Antibody substitutions against a DUF2653 family protein

The target is a DUF2653 family protein from the Bacillus subtilis group, or possibly one domain of it: MRLLLNEQEVINGICVGTAKRYIEEPENVDVDSVTYSRSEGFTAKASCNGTFGLMELVTQREIEEGIKQFLHDYHCFRPDLIELELKFHKKDGVFAEVSVNE

The starting binder is an antibody Fv: VH: EVQLVESGGALVQPGRSLRLSCAASGFDLDDYNEHWVRQAPGKGLEWVSGIDETRGKKGYADSVKGRFTISRDNAKNSLYLQVNSLRAEDTALYYCVKFFVLLSPEYGEPIYLVYWGQGTLVTVSS VL: DIVMTQFPLSLPVTPGEPASISCRSSQSLQPNDLYSLLDWYLQKPGQSPQLLIYLASNRASGVPDRFSGSGSGTDFTLKISRVEAEDVGVYYCMQPRYGWTFGQGTRLEIK

Backbone model:
């Protein structure tokens, strides 16, 4: 099975992963943006509601784990069967190509 | 060089209002959260209010909720605290604080920046 | 609301001797395995507070290595290995996670 996740769905994955790391609910996580650099790959900044000035740098590995957790929690996919590739387009933002191996 | 300058503190009667200001300069990041912290004479530090302008969030201590309003003017690079219905217990030195923290669990060391102004004195007396 | 409790509130110390200040929070300040969201501030007489220790154990820039912080979860300690005259002031613990909360302060004095 192949899926394409748009920027908001990538952000939802970041929210799920960050919430799990900080023992929070996903709806309490704000994501500023997802950026790309040659040296760090894809990264994001995330913060929890009610924390003033406290942000986490979310690494590409953490973004990918969050997407897998999101797909598991909301779409019942097994994370160990998921392969994904993050991509970026200037006008469309970040997206993920997802393959579910059976 | 970074600088925070508070102003607007005065001697006022109970029930009056003031507007405290904090002008910021020299900061190269624009993602700081901003706070007001007060200290009554001879007493400890008390958080009053915070604003996360980027995410549109404000917070207030219970002791000031409904009477104080925090706001920001990005064009003037200034933080404000409107202090209404002043009481004797609001007498304090009011500090402006800029705060930025970026945690990095997997890479590098966290970024942890905090800057305090020198304070502006509010005295509420009959 | 989080309550931050410091002990002792008054700490007279002979110069050259160690000092220890405790801070306890009513809730865990450790959201993950790496960080405890607990800062220590020093307010010297007549000055604004200055950051001394961040994230429980990291010294801020320019802070001498005689200052150290430790603890996790709900219990934290600030230690000064050898107190000097310039260390006089009030020490505050602070949590920044759920709004800001300061401890009551510990006044360190030379006796």
């Amino acid at each position: 099975m192949r899926l394409l996740l748009n920027e908001q769905e990538v952000i939802n994955g970041i929210c799920v992963g960050t919430a799990k790391r900080y023992i929070e609910e996903p709806e309490n996580v704000d994501v500023d943006s997802v950026t790309y650099s040659r040296s760090e790959g894809f990264t994001a900044k995330a913060s929890c509601n009610g924390t003033f000035g406290l942000m986490e740098l979310v690494t590409q590995r953490e973004i990918e784990e969050g997407i897998k957790q999101f797909l598991h929690d909301y779409h019942c996919f097994r994370p160990d069967l998921i392969e994904l590739e993050l991509k970026f387009h200037k006008k469309d933002g970040v997206f993920a190509e997802v393959s579910v191996n059976e | 060089e970074v600088q925070l300058v508070e102003s607007g503190g005065a001697l006022v009667q109970p029930g009056r209002s003031l507007r405290l200001s904090c002008a910021a300069s020299g900061f190269d990041l624009d993602d700081y959260n901003e706070h007001w912290v007060r200290q009554a004479p001879g007493k400890g530090l008390e958080w009053v209010s915070g604003i996360d302008e980027t995410r549109g969030k404000k917070g207030y201590a219970d002791s000031v909720k409904g009477r104080f309003t925090i706001s920001r003017d990005n064009a003037k690079n200034s933080l404000y605290l409107q202090v209404n219905s002043l009481r004797a217990e609001d007498t304090a030195l009011y500090y402006c604080v800029k705060f930025f923290v970026l945690l990095s669990p997997e890479y590098g060391e966290p970024i942890y920046l905090v800057y305090w102004g020198q304070g502006t004195l509010v005295t509420v007396s009959s | 609301d989080i309550v931050m409790t410091q002990f002792p509130l008054s700490l007279p110390v002979t110069p050259g001797e160690p000092a220890s200040i405790s801070c306890r929070s009513s809730q865990s300040l450790q959201p993950n395995d790496l960080y405890s969201l607990l800062d220590w501030y020093l307010q010297k007489p007549g000055q604004s507070p200055q950051l001394l220790i961040y994230l429980a154990s990291n010294r801020a820039s320019g802070v001498p290595d005689r200052f150290s912080g430790s603890g996790s979860g709900t219990d934290f300690t600030l230690k000064i290995s050898r107190v000097e005259a310039e260390d006089v002031g009030v020490y505050y613990c602070m949590q920044p996670r759920y709004g800001w909360t300061f401890g009551q302060g510990t006044r360190l004095e030379i006796k």

The site centres on the target's Gly50–Leu57 stretch, which runs from a loop into a strand and pairs backbone to backbone with heavy CDR-H3. Around it lie helical Arg21, Tyr22, Arg61 and Glu62, and acidic Asp30 and Asp32. Numbering is sequential along each chain; binder residues are marked heavy or light, and unmarked ones are the target's. All structures and binding effects here are predicted, not measured.

1. With heavy Gly59→Lys and light Pro96→Asp, does the binder become less sticky? Yes, it is predicted to be far less sticky. Light Pro96 in CDR-L3 rests against Leu54, while heavy Gly59 in CDR-H2 grazes Phe52. The variant has no reliable pose. Placing charges beside these hydrophobic residues may be costly, but either substitution could be responsible, and neither is kept.

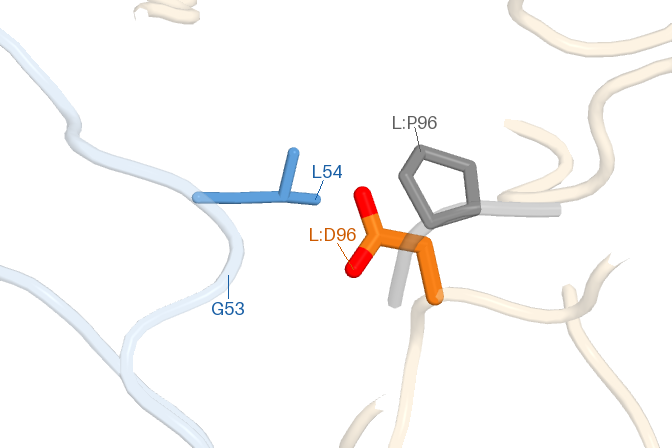
Light Pro96→Asp is shown near Gly53 and Leu54, with the old side chain gray, the new one orange and target residues blue. These views use one predicted model apiece and draw its polar contacts as dashes; the discussion ignores those that don't recur across predictions.

2. Would heavy Phe100→Trp, heavy Tyr107→Arg and light Leu37→Pro make it hold on more firmly? No, the modelled hold is about the same. In CDR-H3, heavy Trp100 keeps the Met55 contact and reaches Lys45, while heavy Arg107 trades Thr59 for Glu40 and Leu57. Light residue 37 only brushes Leu54 either way. Gains and losses may cancel, and the starting design stays.

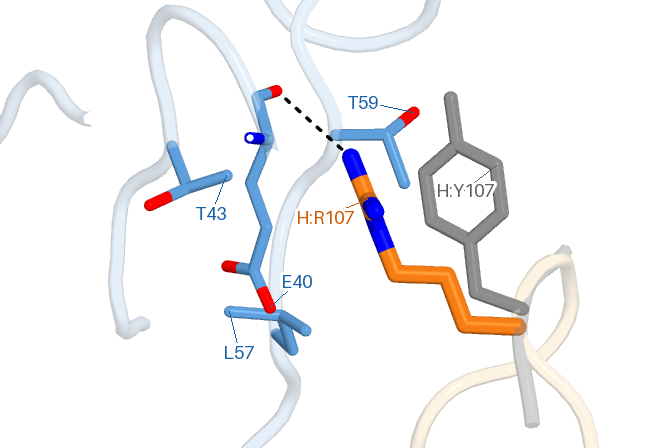
Heavy Tyr107→Arg is shown with Glu40, Thr43, Leu57 and Thr59.

3. Would ordering heavy Phe100→Ile, light Leu37→Val and light Tyr98→Arg give me a better binder? No, a far worse one is expected. Heavy Phe100 lies against Met55, and the two light residues make only glancing contacts. With no dependable pose the cause is unclear, though losing the ring beside Met55 is one possibility. All three are dropped.

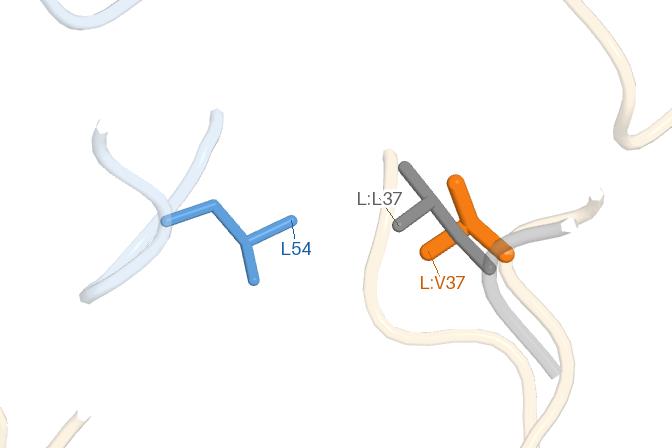
Light Leu37→Val is shown near Leu54, laid onto the earlier design's pose.

4. Is heavy Leu103→His worth pursuing? No, it is predicted to bind far worse and is set aside. This CDR-H3 leucine leans on Tyr22 and forms backbone hydrogen bonds with Met55 and Leu57. Histidine alone is enough to leave the pose uncertain, perhaps because a polar ring fits badly here and unsettles the backbone pairing.

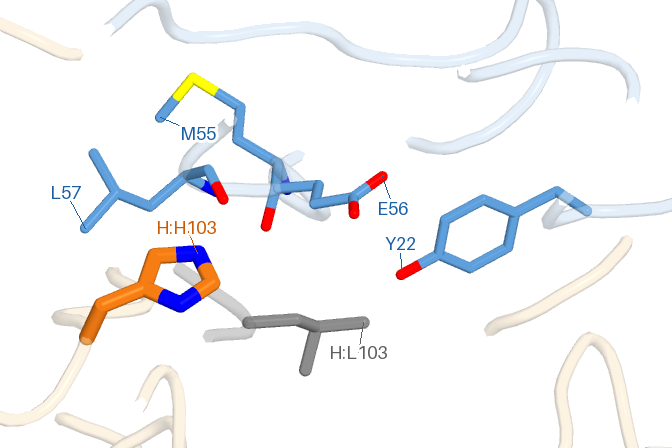
Heavy Leu103→His is laid onto the earlier design's pose, with Tyr22, Met55, Glu56 and Leu57.

5. Does heavy Pro105→Phe make the binder less sticky? No, it is computed to be stickier. The CDR-H3 proline touches only Glu56, whereas phenylalanine also reaches Arg21 and Tyr22. Elsewhere, heavy Asn33 gains a hydrogen bond to the Gly53 backbone and heavy Trp47 meets Phe52. The larger ring probably helps by covering more surface, and this becomes the best design so far.

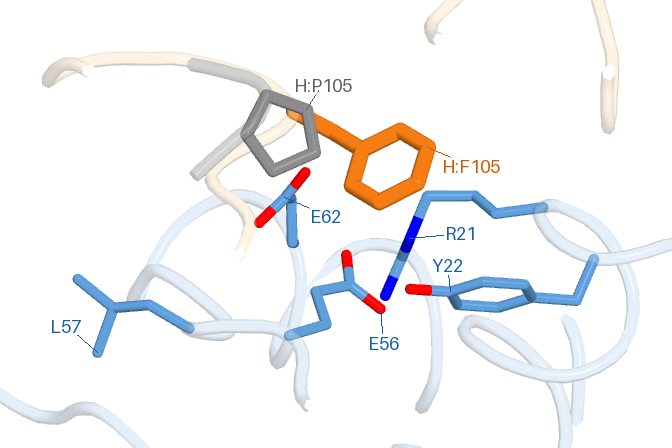
Heavy Pro105→Phe is shown with Arg21, Tyr22, Glu56, Leu57 and Glu62.

6. Would heavy Val101→Pro, Leu102→His and Phe105→Tyr give a firmer hold? No, a far weaker one is predicted. Heavy Val101 pairs with the backbone of Gly53 and Met55, and heavy Leu102 lies along Met55–Leu57. No trustworthy pose emerges. Proline lacks the amide hydrogen that such pairing uses, making it a suspect, but the other substitutions may contribute. None is kept.

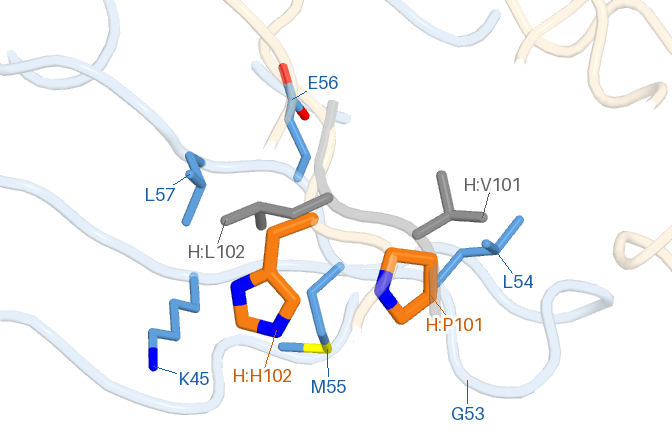
Heavy Leu102→His and Val101→Pro are shown with Lys45 and the Gly53–Leu57 stretch.

7. Would I get a better binder by ordering heavy Asn33→Asp and Phe99→Tyr? No, it is expected to be worse, so both are dropped. In CDR-H1, heavy Asp33 keeps asparagine's contacts with Phe52 and Gly53. In CDR-H3, heavy Tyr99 only skims Leu54, where phenylalanine sat snugly, and heavy Trp47 leaves Phe52. Looser packing or the added charge could explain the loss.

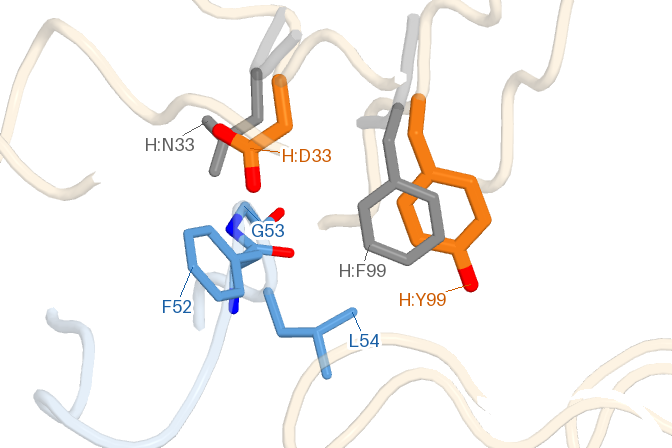
Heavy Asn33→Asp and Phe99→Tyr are shown with Phe52, Gly53 and Leu54.

8. Is the variant with heavy Phe100→Tyr and light Asn32→Asp worth pursuing? Yes, it is predicted to bind better. Heavy Tyr100 stays on Met55 and adds a hydrogen bond to Lys45. In CDR-L1, light Asp32 turns a faint contact with Arg21 into a salt bridge. Each offers a partner to a positive side chain, though their shares of the gain are unknown. Both enter the best design so far.

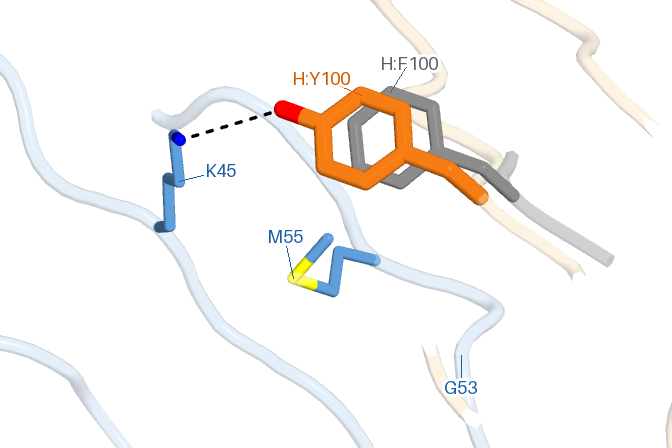
Heavy Phe100→Tyr is shown with Lys45, Gly53 and Met55.

9. With heavy Asn33→Ser and Phe99→Asp, does the binder become less sticky? Yes, far less in the prediction, and neither is kept. The original pair covers Phe52, Gly53 and Leu54, and the variant cannot be placed with confidence. Serine offers less reach, and aspartate puts a charge where a ring met Leu54; either may hurt.

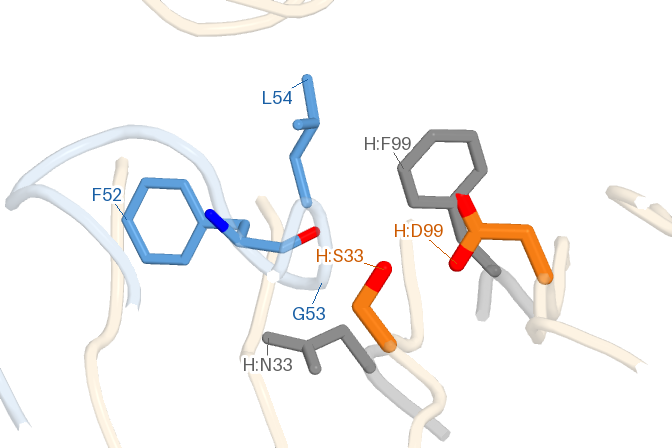
Heavy Phe99→Asp and Asn33→Ser are laid onto the earlier design's pose, with Phe52, Gly53 and Leu54.

10. Would heavy Lys57→Arg, light Pro31→Val and light Gly99→Tyr make it hold on more firmly? Yes, the modelled hold is firmer. Heavy Arg57 in CDR-H2 keeps the Asp30 salt bridge and rests on Asn49 instead of hydrogen bonding to it. Light Val31 adds Arg21 to its Tyr22 contact, though heavy Phe105 loses Tyr22. Light Tyr99 retains the backbone bond to Gly50 and sets a ring against Phe52. Broader packing plausibly explains the joint gain, and all three join the best design so far.

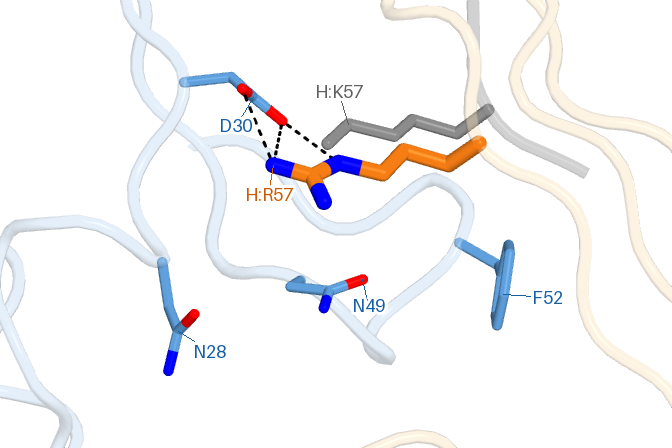
Heavy Lys57→Arg is shown with Asn28, Asp30, Asn49 and Phe52.

11. Would ordering heavy Val101→Ile, light Asp32→Glu and light Arg97→Glu give me a better binder? No, it is expected to be far worse. Light Glu32 preserves the Arg21 salt bridge, but light Glu97 in CDR-L3 loses arginine's packing and hydrogen bond with Tyr22. Heavy Ile101 loses the backbone bond to Gly53, and heavy Phe99 slips off Gly53 and Leu54. These losses probably add up, and the set is dropped.

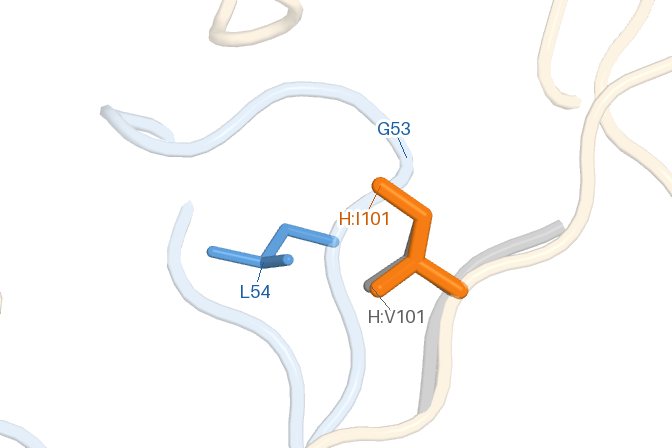
Heavy Val101→Ile is shown with Gly53 and Leu54.

12. Is heavy Glu106→Asp worth pursuing? Not for binding, which is predicted to be about unchanged. The shorter CDR-H3 acid packs less against Arg61 but keeps the salt bridge to it, the hydrogen bond to Thr59 and the like-charge proximity to Glu62. Either length seems to serve, and glutamate stays.

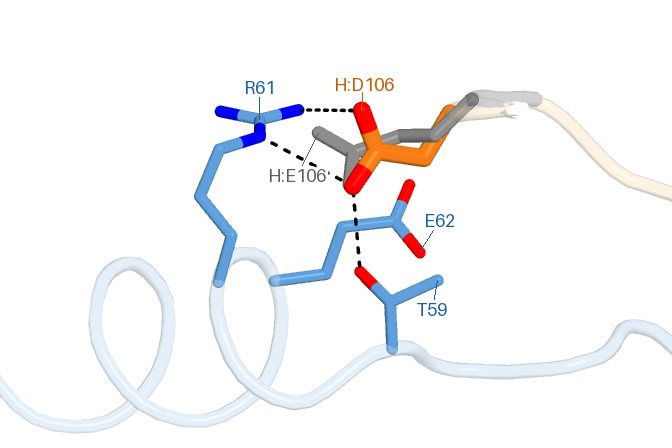
Heavy Glu106→Asp is shown with Thr59, Arg61 and Glu62.

13. Do heavy Lys58→Thr, heavy Phe99→Gly and light Asp32→Asn make the binder less sticky? Yes, it is computed to be far less sticky. Heavy residue 58 hardly reaches Phe52 in either form. Heavy Gly99 gives up Gly53 and Leu54, heavy Val101 loses its bond to Gly53, and light Asn32 forfeits the Arg21 salt bridge. The missing ring and charge may both matter, and nothing is carried forward.

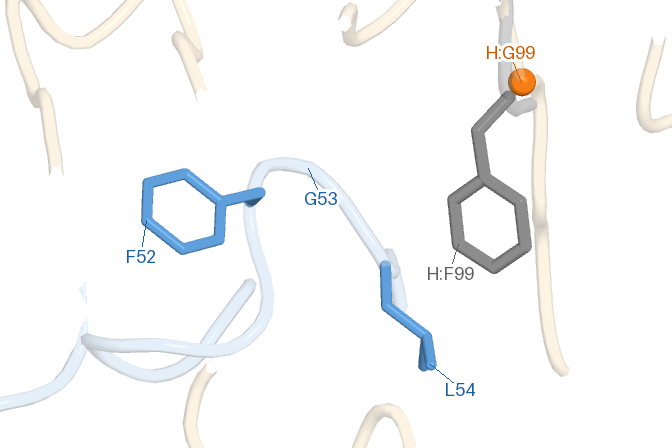
Heavy Phe99→Gly is shown with Phe52, Gly53 and Leu54.

14. Would light Arg97→Thr give a firmer hold? No, the predicted hold is weaker, so arginine stays. Arginine lies against Tyr22 and hydrogen bonds to its backbone, while threonine merely grazes Gly50, Thr51 and Leu54. Hydrogen bonds from heavy His35 to Phe52 and light Tyr99 to Gly50 also vanish. Since glutamate likewise lost Tyr22, the long donor side chain appears to help seat the interface.

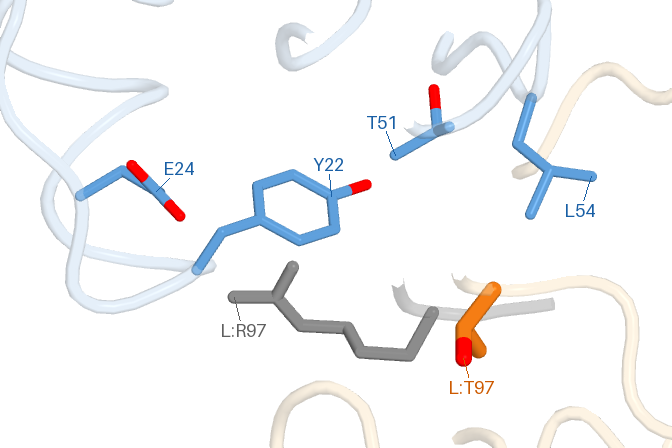
Light Arg97→Thr is shown with Tyr22, Glu24, Thr51 and Leu54.

15. Would I get a better binder by ordering heavy Val101→Trp and Phe105→Tyr? No, a far worse one is expected, and both are dropped. Heavy Val101 sits against Leu54, and heavy Phe105 against Arg21 and Glu56. The variant has no convincing pose. Tryptophan may crowd the backbone pairing, but heavy Tyr105 also appears in variant 6 and cannot be cleared.

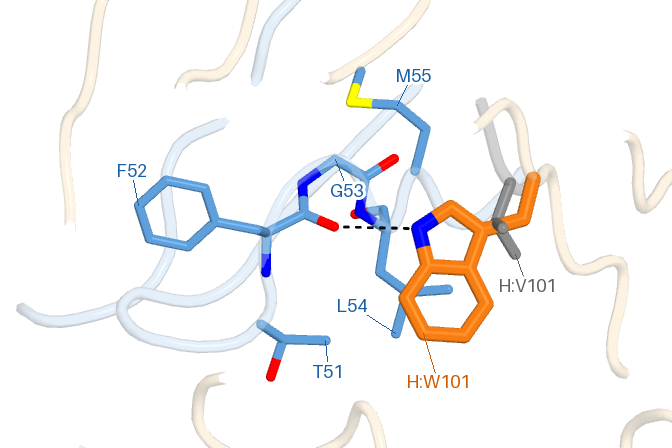
Heavy Val101→Trp is shown with the Thr51–Met55 stretch.

The best design overall is variant 10, which has a confidently modelled interface and is predicted to bind far better than the start. It carries heavy Lys57→Arg, Phe100→Tyr and Pro105→Phe, with light Pro31→Val, Asn32→Asp and Gly99→Tyr: VH: EVQLVESGGALVQPGRSLRLSCAASGFDLDDYNEHWVRQAPGKGLEWVSGIDETRGRKGYADSVKGRFTISRDNAKNSLYLQVNSLRAEDTALYYCVKFYVLLSFEYGEPIYLVYWGQGTLVTVSS VL: DIVMTQFPLSLPVTPGEPASISCRSSQSLQVDDLYSLLDWYLQKPGQSPQLLIYLASNRASGVPDRFSGSGSGTDFTLKISRVEAEDVGVYYCMQPRYYWTFGQGTRLEIK

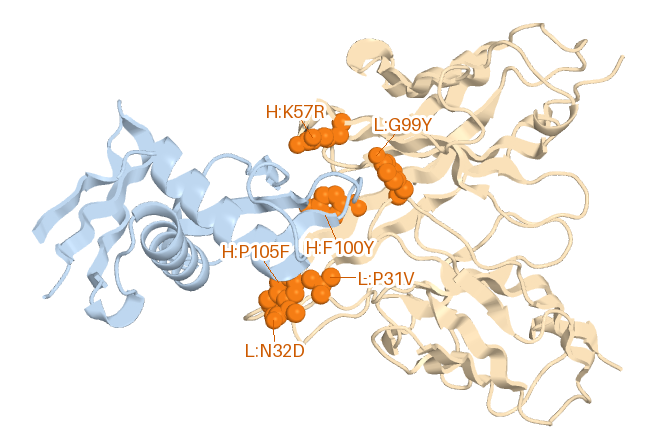
The final complex is shown with the target pale blue, the binder pale orange and the side chains that differ from the start as orange spheres.

What does this target want from a binder? The predictions favor a CDR-H3 whose heavy Val101, Leu102 and Leu103 lie along Gly53–Leu57, with backbone pairing intact and aliphatic side chains. They favor rings around it: heavy Phe99 on Leu54, heavy Tyr100 on Met55, heavy Phe105 by Arg21 and Glu56, and light Tyr99 on Phe52. Heavy Asn33 and His35 also cover Phe52, and light Val31 rests on Arg21 and Tyr22. At the edges, the favored design offers heavy Arg55 and Arg57 to the target's Asp32 and Asp30, light Asp32 to Arg21, either acid at heavy 106 to Arg61, and light Arg97 to Tyr22.

The predictions argue most directly against histidine at heavy 103 and threonine at light 97. With less certainty, because these substitutions come in groups, they discourage replacing heavy Phe99, putting proline or larger residues at heavy 101, and adding charges beside Phe52 and Leu54.